Designing a minibinder for a bdelloid AIG2-like protein

How does a small protein grip a hydrophobic patch surrounded by charge? The site here offered an isoleucine and a leucine on a helix, set among acidic side chains, with a lysine and several aromatic rings nearby. A binder had to cover the greasy surface while accommodating its polar neighbours.

The target was a gamma-glutamylcyclotransferase AIG2-like domain-containing protein from Bdelloidea, possibly a single domain of it: MSSNIENSTDVQLLATYGTLRDDDNSGAPWTHNFIKDISGATSGTVAGYQLFDNASLNYPFAVFTGNPKDTIVVRLLSWQSKEEFQKKIHEGDILEGDEYERKVVDVLTENKTKLAYIYVSKSKSLDGDWKIIPSGDWLRRNPK

The starting design was a helical minibinder of 88 residues: MTKYEKFIKYLEENGFKKIIINLSDNKDIRMRLYKLAKEYFEENGDKPITTEIEFLEALLEKVKNSEEDDEEIEEAIKERLEELKAEQ

Folding the sequences together gives this model.
């Protein structure tokens, strides 16, 4: 599902699928300060990933599968300027640490496909008590 | 170069960004350490601190003198310092 869209040199959006979503409901203590200065948020999806949950960690991992039928729900976050965005990416790199890698992905929105950074798992498999979130949507991780 | 850009360069040139990440796998602790480091840099300018021990001792002093107790941060820093000093 890779896009033919141009190189990532002007990426200014962050696709968030978990505790950094502007609508996150997990109570993660880092979310408020990360998102309080966003200039906008829109919904979209990213293909080629599955979303996993681990109750003991209370935050998800997106794992690359390459299957276009595997989709995850994201919120695309924007900031007022390139400078503000770069500050947030630096903070995000520290927050997510070495467990994640930052990649560029195509995000399908209602209007068009957009380029964004995303923090995804470095590993294609997760050990331990990780379970798939079948909807690909963090907000629907506990289906009724 | 803006004040923020100087701070980022300082962290990267001395490997301190990696030190913060490696001090804990807890995301909340990492962000509190980052804030602590930023506050230290803003108060002390460009100090010639180039080692992990010097950096961690500066952060430990900073958190000990703060109005807010942060026992988790203090313990994380102390544990790492103990490891480093035992290797000397």
């Amino acid at each position: 599902m890779s896009s033919n869209i141009e190189n990532s040199t002007d990426v200014q959006l962050l696709a968030t699928y978990g505790t950094l979503r502007d609508d996150d409901n997990s109570g993660a203590p880092w979310t408020h300060n990360f998102i309080k200065d966003i200039s906008g948020a829109t919904s979209g999806t990213v293909a080629g990933y599955q979303l996993f949950d681990n109750a003991s960690l209370n935050y998800p991992f997106a794992v690359f599968t390459g299957n276009p039928k595997d989709t995850i729900v994201v919120r695309l976050l924007s900031w007022q300027s390139k400078e503000e965005f770069q500050k947030k990416i630096h903070e995000g790199d520290i927050l997510e640490g070495d467990e994640y890698e930052r990649k560029v992905v195509d995000v399908l929105t209602e209007n068009k496909t957009k380029l964004a950074y995303i923090y995804v798992s470095k590993s294609k498999s997760l050990d331990g008590d990780w379970k798939i979130i079948p909807s690909g949507d963090w907000l629907r991780r506990n289906p009724k | 170069m803006t004040k923020y850009e100087k701070f980022i360069k300082y962290l990267e040139e001395n490997g301190f960004k990696k030190i913060i990440i490696n001090l804990s796998d807890n995301k909340d602790i990492r962000m509190r350490l980052y804030k602590l480091a930023k506050e230290y840099f803003e108060e002390n300018g460009d100090k010639p601190i180039t080692t992990e021990i010097e950096f961690l001792e500066a952060l430990l002093e900073k958190v000990k003198n703060s109005e807010e107790d942060d026992e988790e941060i203090e313990e994380a820093i102390k544990e790492r310092l103990e490891e480093l000093k035992a290797e000397q």

All structures and binding outcomes here were computational estimates, and none was measured.

In the starting model, the binder's first helix lay against target K87 and H90, and its second met D93, I94, G97 and D98. Its third ran across target E91, I94 and L95 and reached P29 and W30. In each round, a script made swaps in the best design so far.

Round 1. The swaps K38E, in the binder's third helix, and K78E, in its fifth, reversed the charge of lysines that had no lasting contact with the target. The pair was predicted to be strongly beneficial and was carried forward. E38 only grazed target K87 and E78 stayed out of contact, while binder M31 gained packing against target I94. Such modest changes hardly explained the gain; perhaps a less positive binder had a better charge balance.

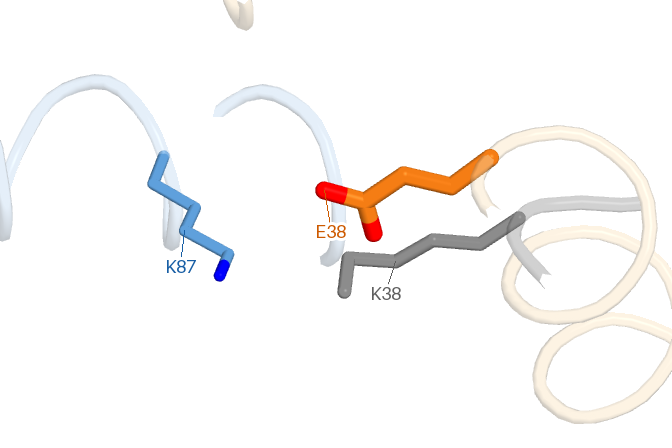
Binder swap K38E beside target K87, with the old side chain gray, the new one orange and the target residue blue. Only one of the repeated predictions is pictured each time, with dashes for its possible hydrogen bonds; a bond that most other predictions lack is treated as absent in the text.

Round 2. L11V shortened a first-helix residue with no steady target contact, and I21L reshaped a second-helix residue resting on target I94 and G97. Together they were predicted to be strongly deleterious. L21 kept both partners, but binder Y4 lost its packing against target H90, as did binder R30 against I94. The smaller valine may have disturbed the binder's own packing, although neither swap was tested alone.

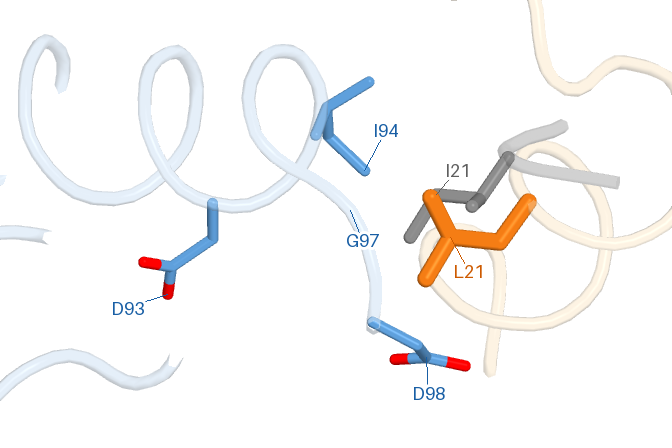
Binder swap I21L near target D93, I94, G97 and D98.

Round 3. I21A trimmed that same contact with target I94 and G97, while R30W replaced a third-helix arginine that leaned on target I94 and hydrogen-bonded to the L95 backbone. The predicted effect was strongly deleterious. The variant could not be placed reliably on the target, so the loss of hydrophobic cover and of arginine's flexible hydrogen-bond donor remained only a plausible explanation.

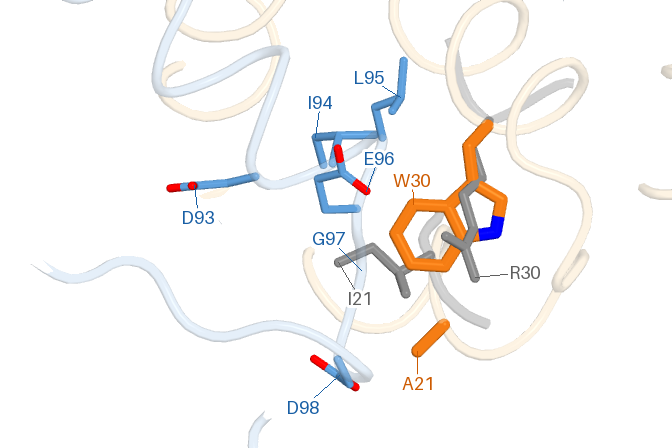
R30W and I21A laid onto the earlier design's pose, near target I94, L95 and G97.

Round 4. Y4R replaced the first-helix tyrosine lying against target K87 and H90, and R30M replaced the arginine at target I94 and L95. This combination was predicted to be strongly deleterious, and no dependable binding arrangement emerged. Methionine could not donate the hydrogen bond to the backbone, and an arginine near target K87 might have been repelled.

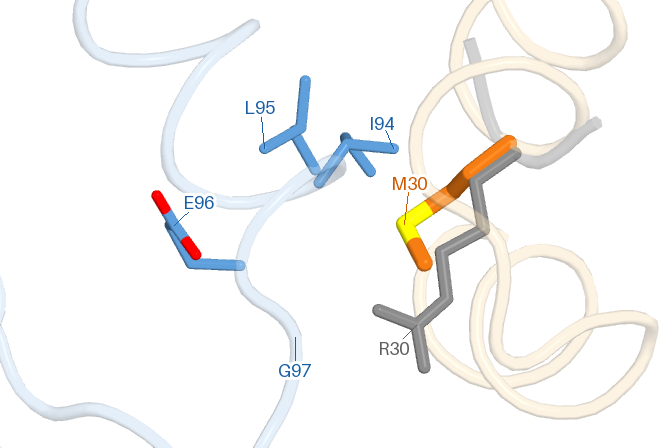
R30M overlaid on the earlier design's pose, beside target I94, L95, E96 and G97.

Round 5. Next came K18R and K35R. Binder K18, in the second helix, formed a salt bridge with target D98, whereas K35, in the third, had no regular partner. The swaps were predicted to be deleterious. Yet R18 kept its bridge and R35 added one to target E91. Binder D25 also came close to target E99, and that repulsion may have offset any gain.

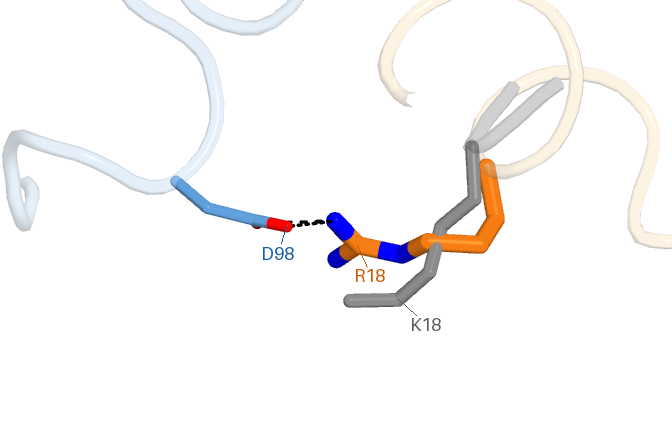
Binder swap K18R beside target D98.

Round 6. I21L returned, now with M31I in the third helix. Binder I21 touched target I94 and G97, and M31 spread over E91, I94 and L95. Predicted to be beneficial, this variant became the best design so far. L21 rested on I94, and I31 on E91 and L95. Binder K18 lost its salt bridge, but K27 gained a hydrogen bond to target Y100, D28 met target W30, and R30 traded packing on I94 for a hydrogen bond to its backbone. The reshaped side chains may have seated the third helix better. In hindsight, L11V looked the likelier culprit in round 2.

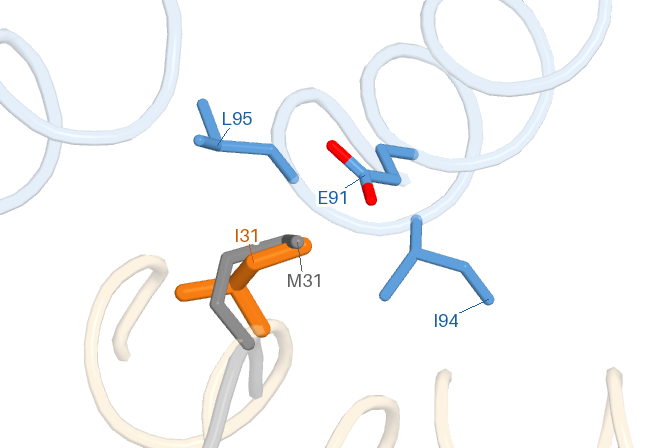
Binder swap M31I among target E91, I94 and L95.

Round 7. I19V and I73V each removed a methyl group, in the second and fifth helices, from residues that did not engage the target. The change was predicted to be neutral and was not kept. Neither valine made a steady target contact, which probably explained the indifference.

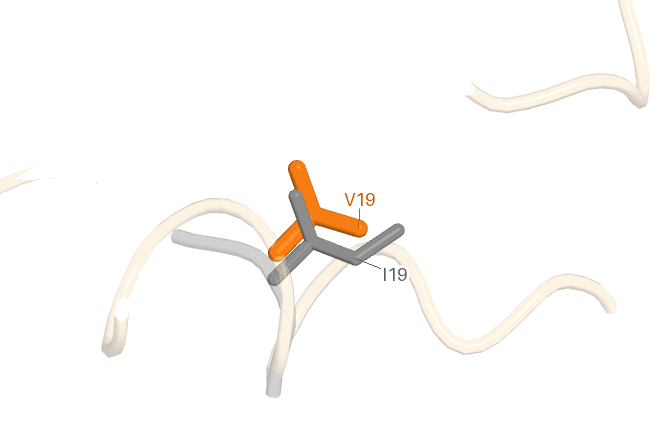
Binder swap I19V, with no target residue near enough to draw.

Round 8. L21N put an amide where leucine covered target I94, and R30W put an indole where arginine bonded to the backbone of target I94 and L95. The result was predicted to be strongly deleterious. With no trustworthy model of the complex, new contacts were unknown, but asparagine seemed a poor cover for I94, and tryptophan a poor substitute for arginine's donors.

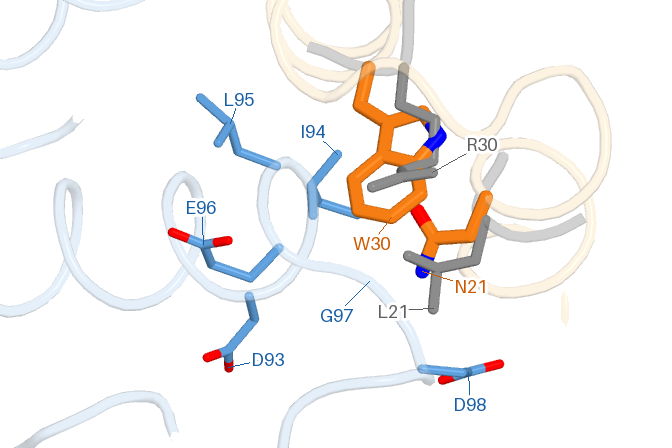
R30W and L21N laid onto the earlier design's pose, near target D93, I94 and L95.

Round 9. Y4W enlarged the ring beside target K87 and H90, while D28I replaced a third-helix aspartate touching target P29 and W30. These swaps were predicted to be strongly deleterious. Both new residues kept those partners, and W4 even reached target Q86. However, binder I20 left target I94, K27 lost its bond to Y100, and E38 lost a salt bridge to K87. Added bulk may have strained the fit elsewhere.

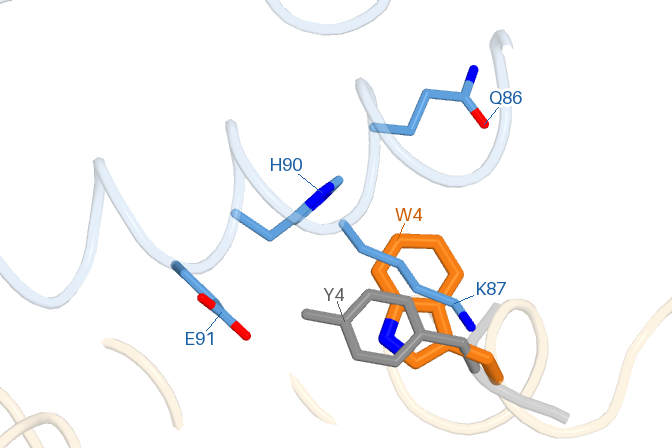
Binder swap Y4W near target Q86, K87, H90 and E91.

Round 10. I8E changed the first-helix residue resting on target H90, and I31G removed the side chain lying over target E91 and L95. The prediction was strongly deleterious. E8 still met H90, but G31 merely brushed L95 and the binder shifted. Glycine probably left a gap and loosened its helix, though the new charge could also have contributed.

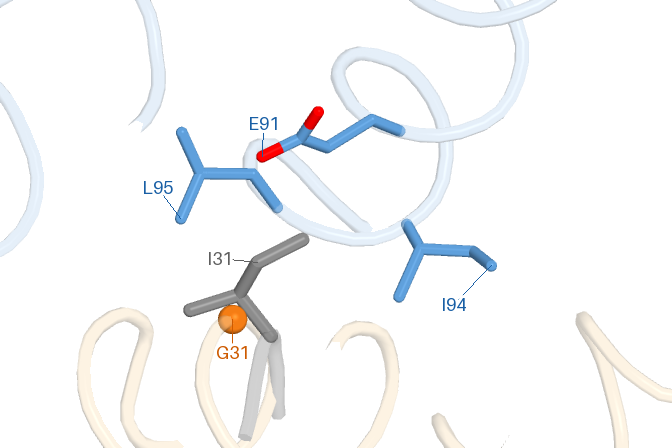
Binder swap I31G beside target E91, I94 and L95.

Round 11. Y4E and Y34I exchanged two binder tyrosines, the first against target K87 and H90, the second, in the third helix, against E91 and I94. Their replacement was predicted to be strongly deleterious and left the binder's position uncertain. The broad rings may have supplied packing that neither substitute could match.

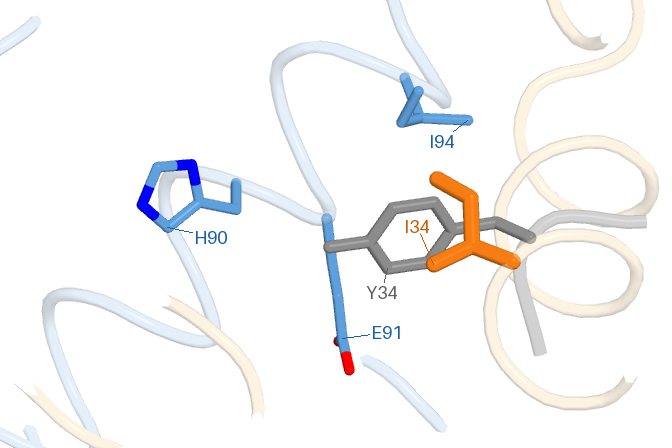
Y34I overlaid on the earlier design's pose, near target H90, E91 and I94.

Round 12. Y4Q replaced the ring at target K87 and H90, while I31W introduced one over target E91 and L95. This pairing was predicted to be strongly deleterious. Binder W31 kept its partners and added target W30 and N33, whereas Q4 held only K87. Losing H90 may have outweighed the extra packing, or tryptophan may have been too bulky.

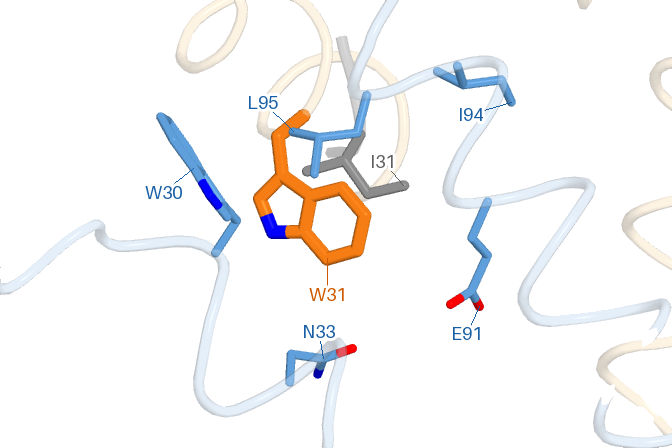
Binder swap I31W among target W30, N33, E91, I94 and L95.

Round 13. N22Y changed a second-helix residue that skimmed target D98, and D28F changed the aspartate at target P29 and W30. The added aromatics were predicted to be strongly deleterious. Y22 found no stable partner and F28 kept the old ones, while binder K17 lost its salt bridge to target D93 and I20 slipped off I94. The second helix apparently sat less well.

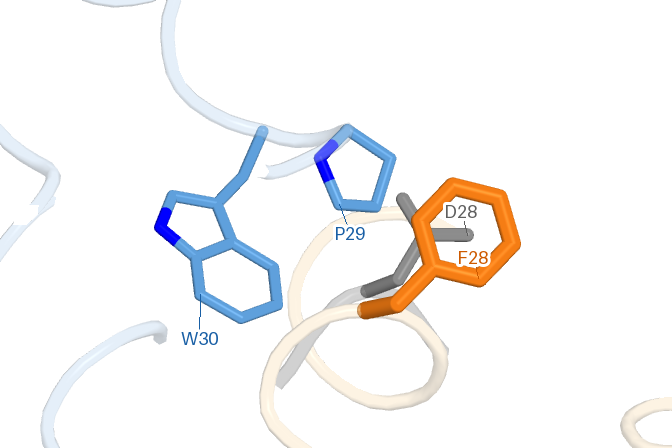
Binder swap D28F beside target P29 and W30.

Round 14. L21I restored the original residue against target I94, and K35T removed a lysine that by now formed a salt bridge with target E91. The outcome was predicted to be deleterious. I21 regained target G97, but T35 made no lasting contact, binder D28 left target W30, and R30 lost its bond to the I94 backbone while gaining other contacts. Either the missing bridge or the altered seating could have been responsible.

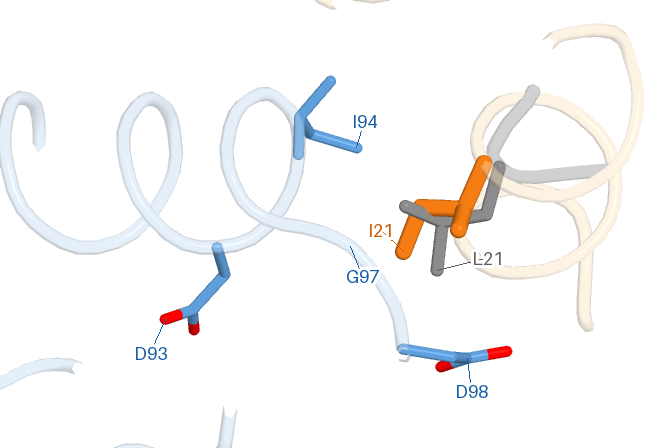
Binder swap L21I near target D93, I94, G97 and D98.

Round 15. Y4E, at target K87 and H90, was joined by N22Q, which lengthened the amide lightly touching target D98. The variant was predicted to be strongly deleterious. E4 retained only K87, Q22 lost touch, and binder E5 approached the like-charged target E83. Lost ring packing and local repulsion were plausible causes.

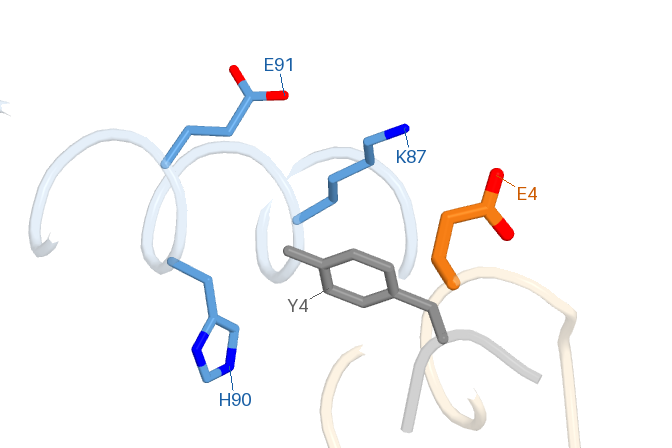
Binder swap Y4E beside target K87, H90 and E91.

Round 16. Y4E and I8E placed glutamates where the first helix lay on target K87 and H90. Their joint effect was predicted to be strongly deleterious. E4 touched K87 and E8 touched H90, but binder K17 lost its bridge to target D93, and both I20's packing and R30's hydrogen bond at target I94 disappeared. Carboxylates seemed ill suited to replace this largely nonpolar contact.

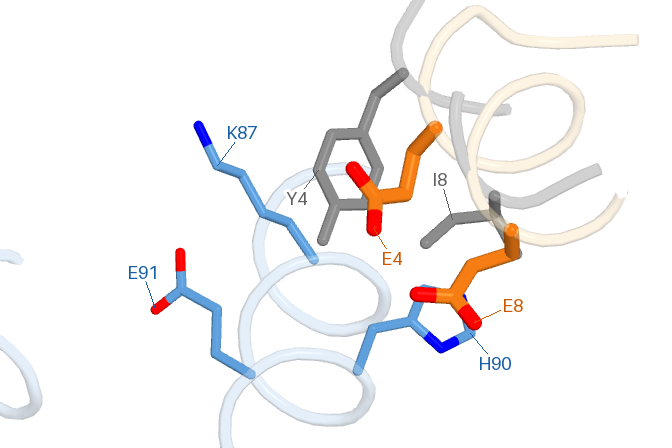
Binder swaps Y4E and I8E near target K87, H90 and E91.

Round 17. Y4A cut back the ring at target K87 and H90, and K17R changed a second-helix lysine that paired with target D93 and lay along I94. The two were predicted to be strongly deleterious. A4 kept only K87, and R17 stayed on I94 but exchanged its salt bridge for a hydrogen bond to the D93 backbone. Binder E12 and Y34 gained hydrogen bonds to target H90, perhaps too little to repay the loss of R30's bonds to the target backbone.

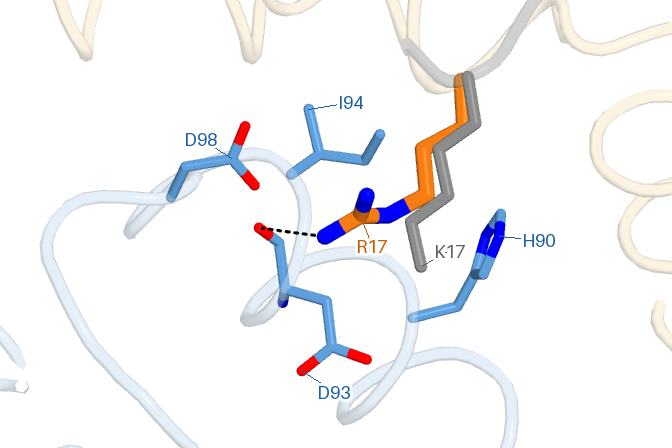
Binder swap K17R among target H90, D93, I94 and D98.

Round 18. D28P altered the residue against target P29 and W30, and R30E reversed the charge facing the backbone of target I94 and L95. The swaps were predicted to be strongly deleterious, with no reliable placement of the binder. Glutamate could not donate hydrogen bonds to carbonyls and was probably unwelcome at this acidic site; proline may also have distorted the helix.

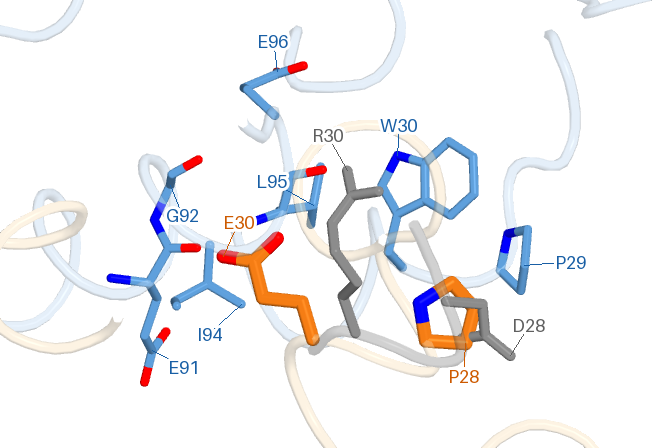
R30E and D28P laid onto the earlier design's pose, near target P29, W30, I94 and L95.

The best design overall came from round 6 and carried I21L, M31I, K38E and K78E. It was predicted to be far better than the start, with a confidently modelled interface.

Its sequence was: MTKYEKFIKYLEENGFKKIILNLSDNKDIRIRLYKLAEEYFEENGDKPITTEIEFLEALLEKVKNSEEDDEEIEEAIEERLEELKAEQ

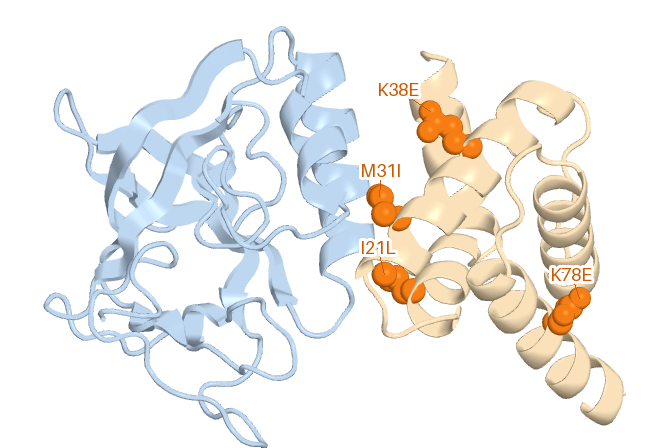
The final complex, with the target pale blue, the binder pale orange and side chains that differ from the start as orange spheres.

What, then, did this target want? The predictions favored moderate hydrophobic side chains over target I94 and L95, supplied by binder I20, L21 and I31 alongside the ring of Y34. They also favored tyrosine at binder position 4 and isoleucine at 8 against target H90. Around this packing, binder R30 donated hydrogen bonds to the target backbone, and lysines 17, 27 and 35 paired with target D93, E96 and E91. Compact D28 sat against target P29 and W30, and glutamates at binder positions 38 and 78 were jointly preferred to lysines.

The predictions disfavored variants that replaced binder Y4 or R30, put glycine or tryptophan at 31, placed large hydrophobic residues at 28, or made the first helix's contact face acidic. Because swaps always came in pairs, each single-position preference remained an inference. Overall, the predictions favored preserving a close fit over adding bulk or collecting extra contacts.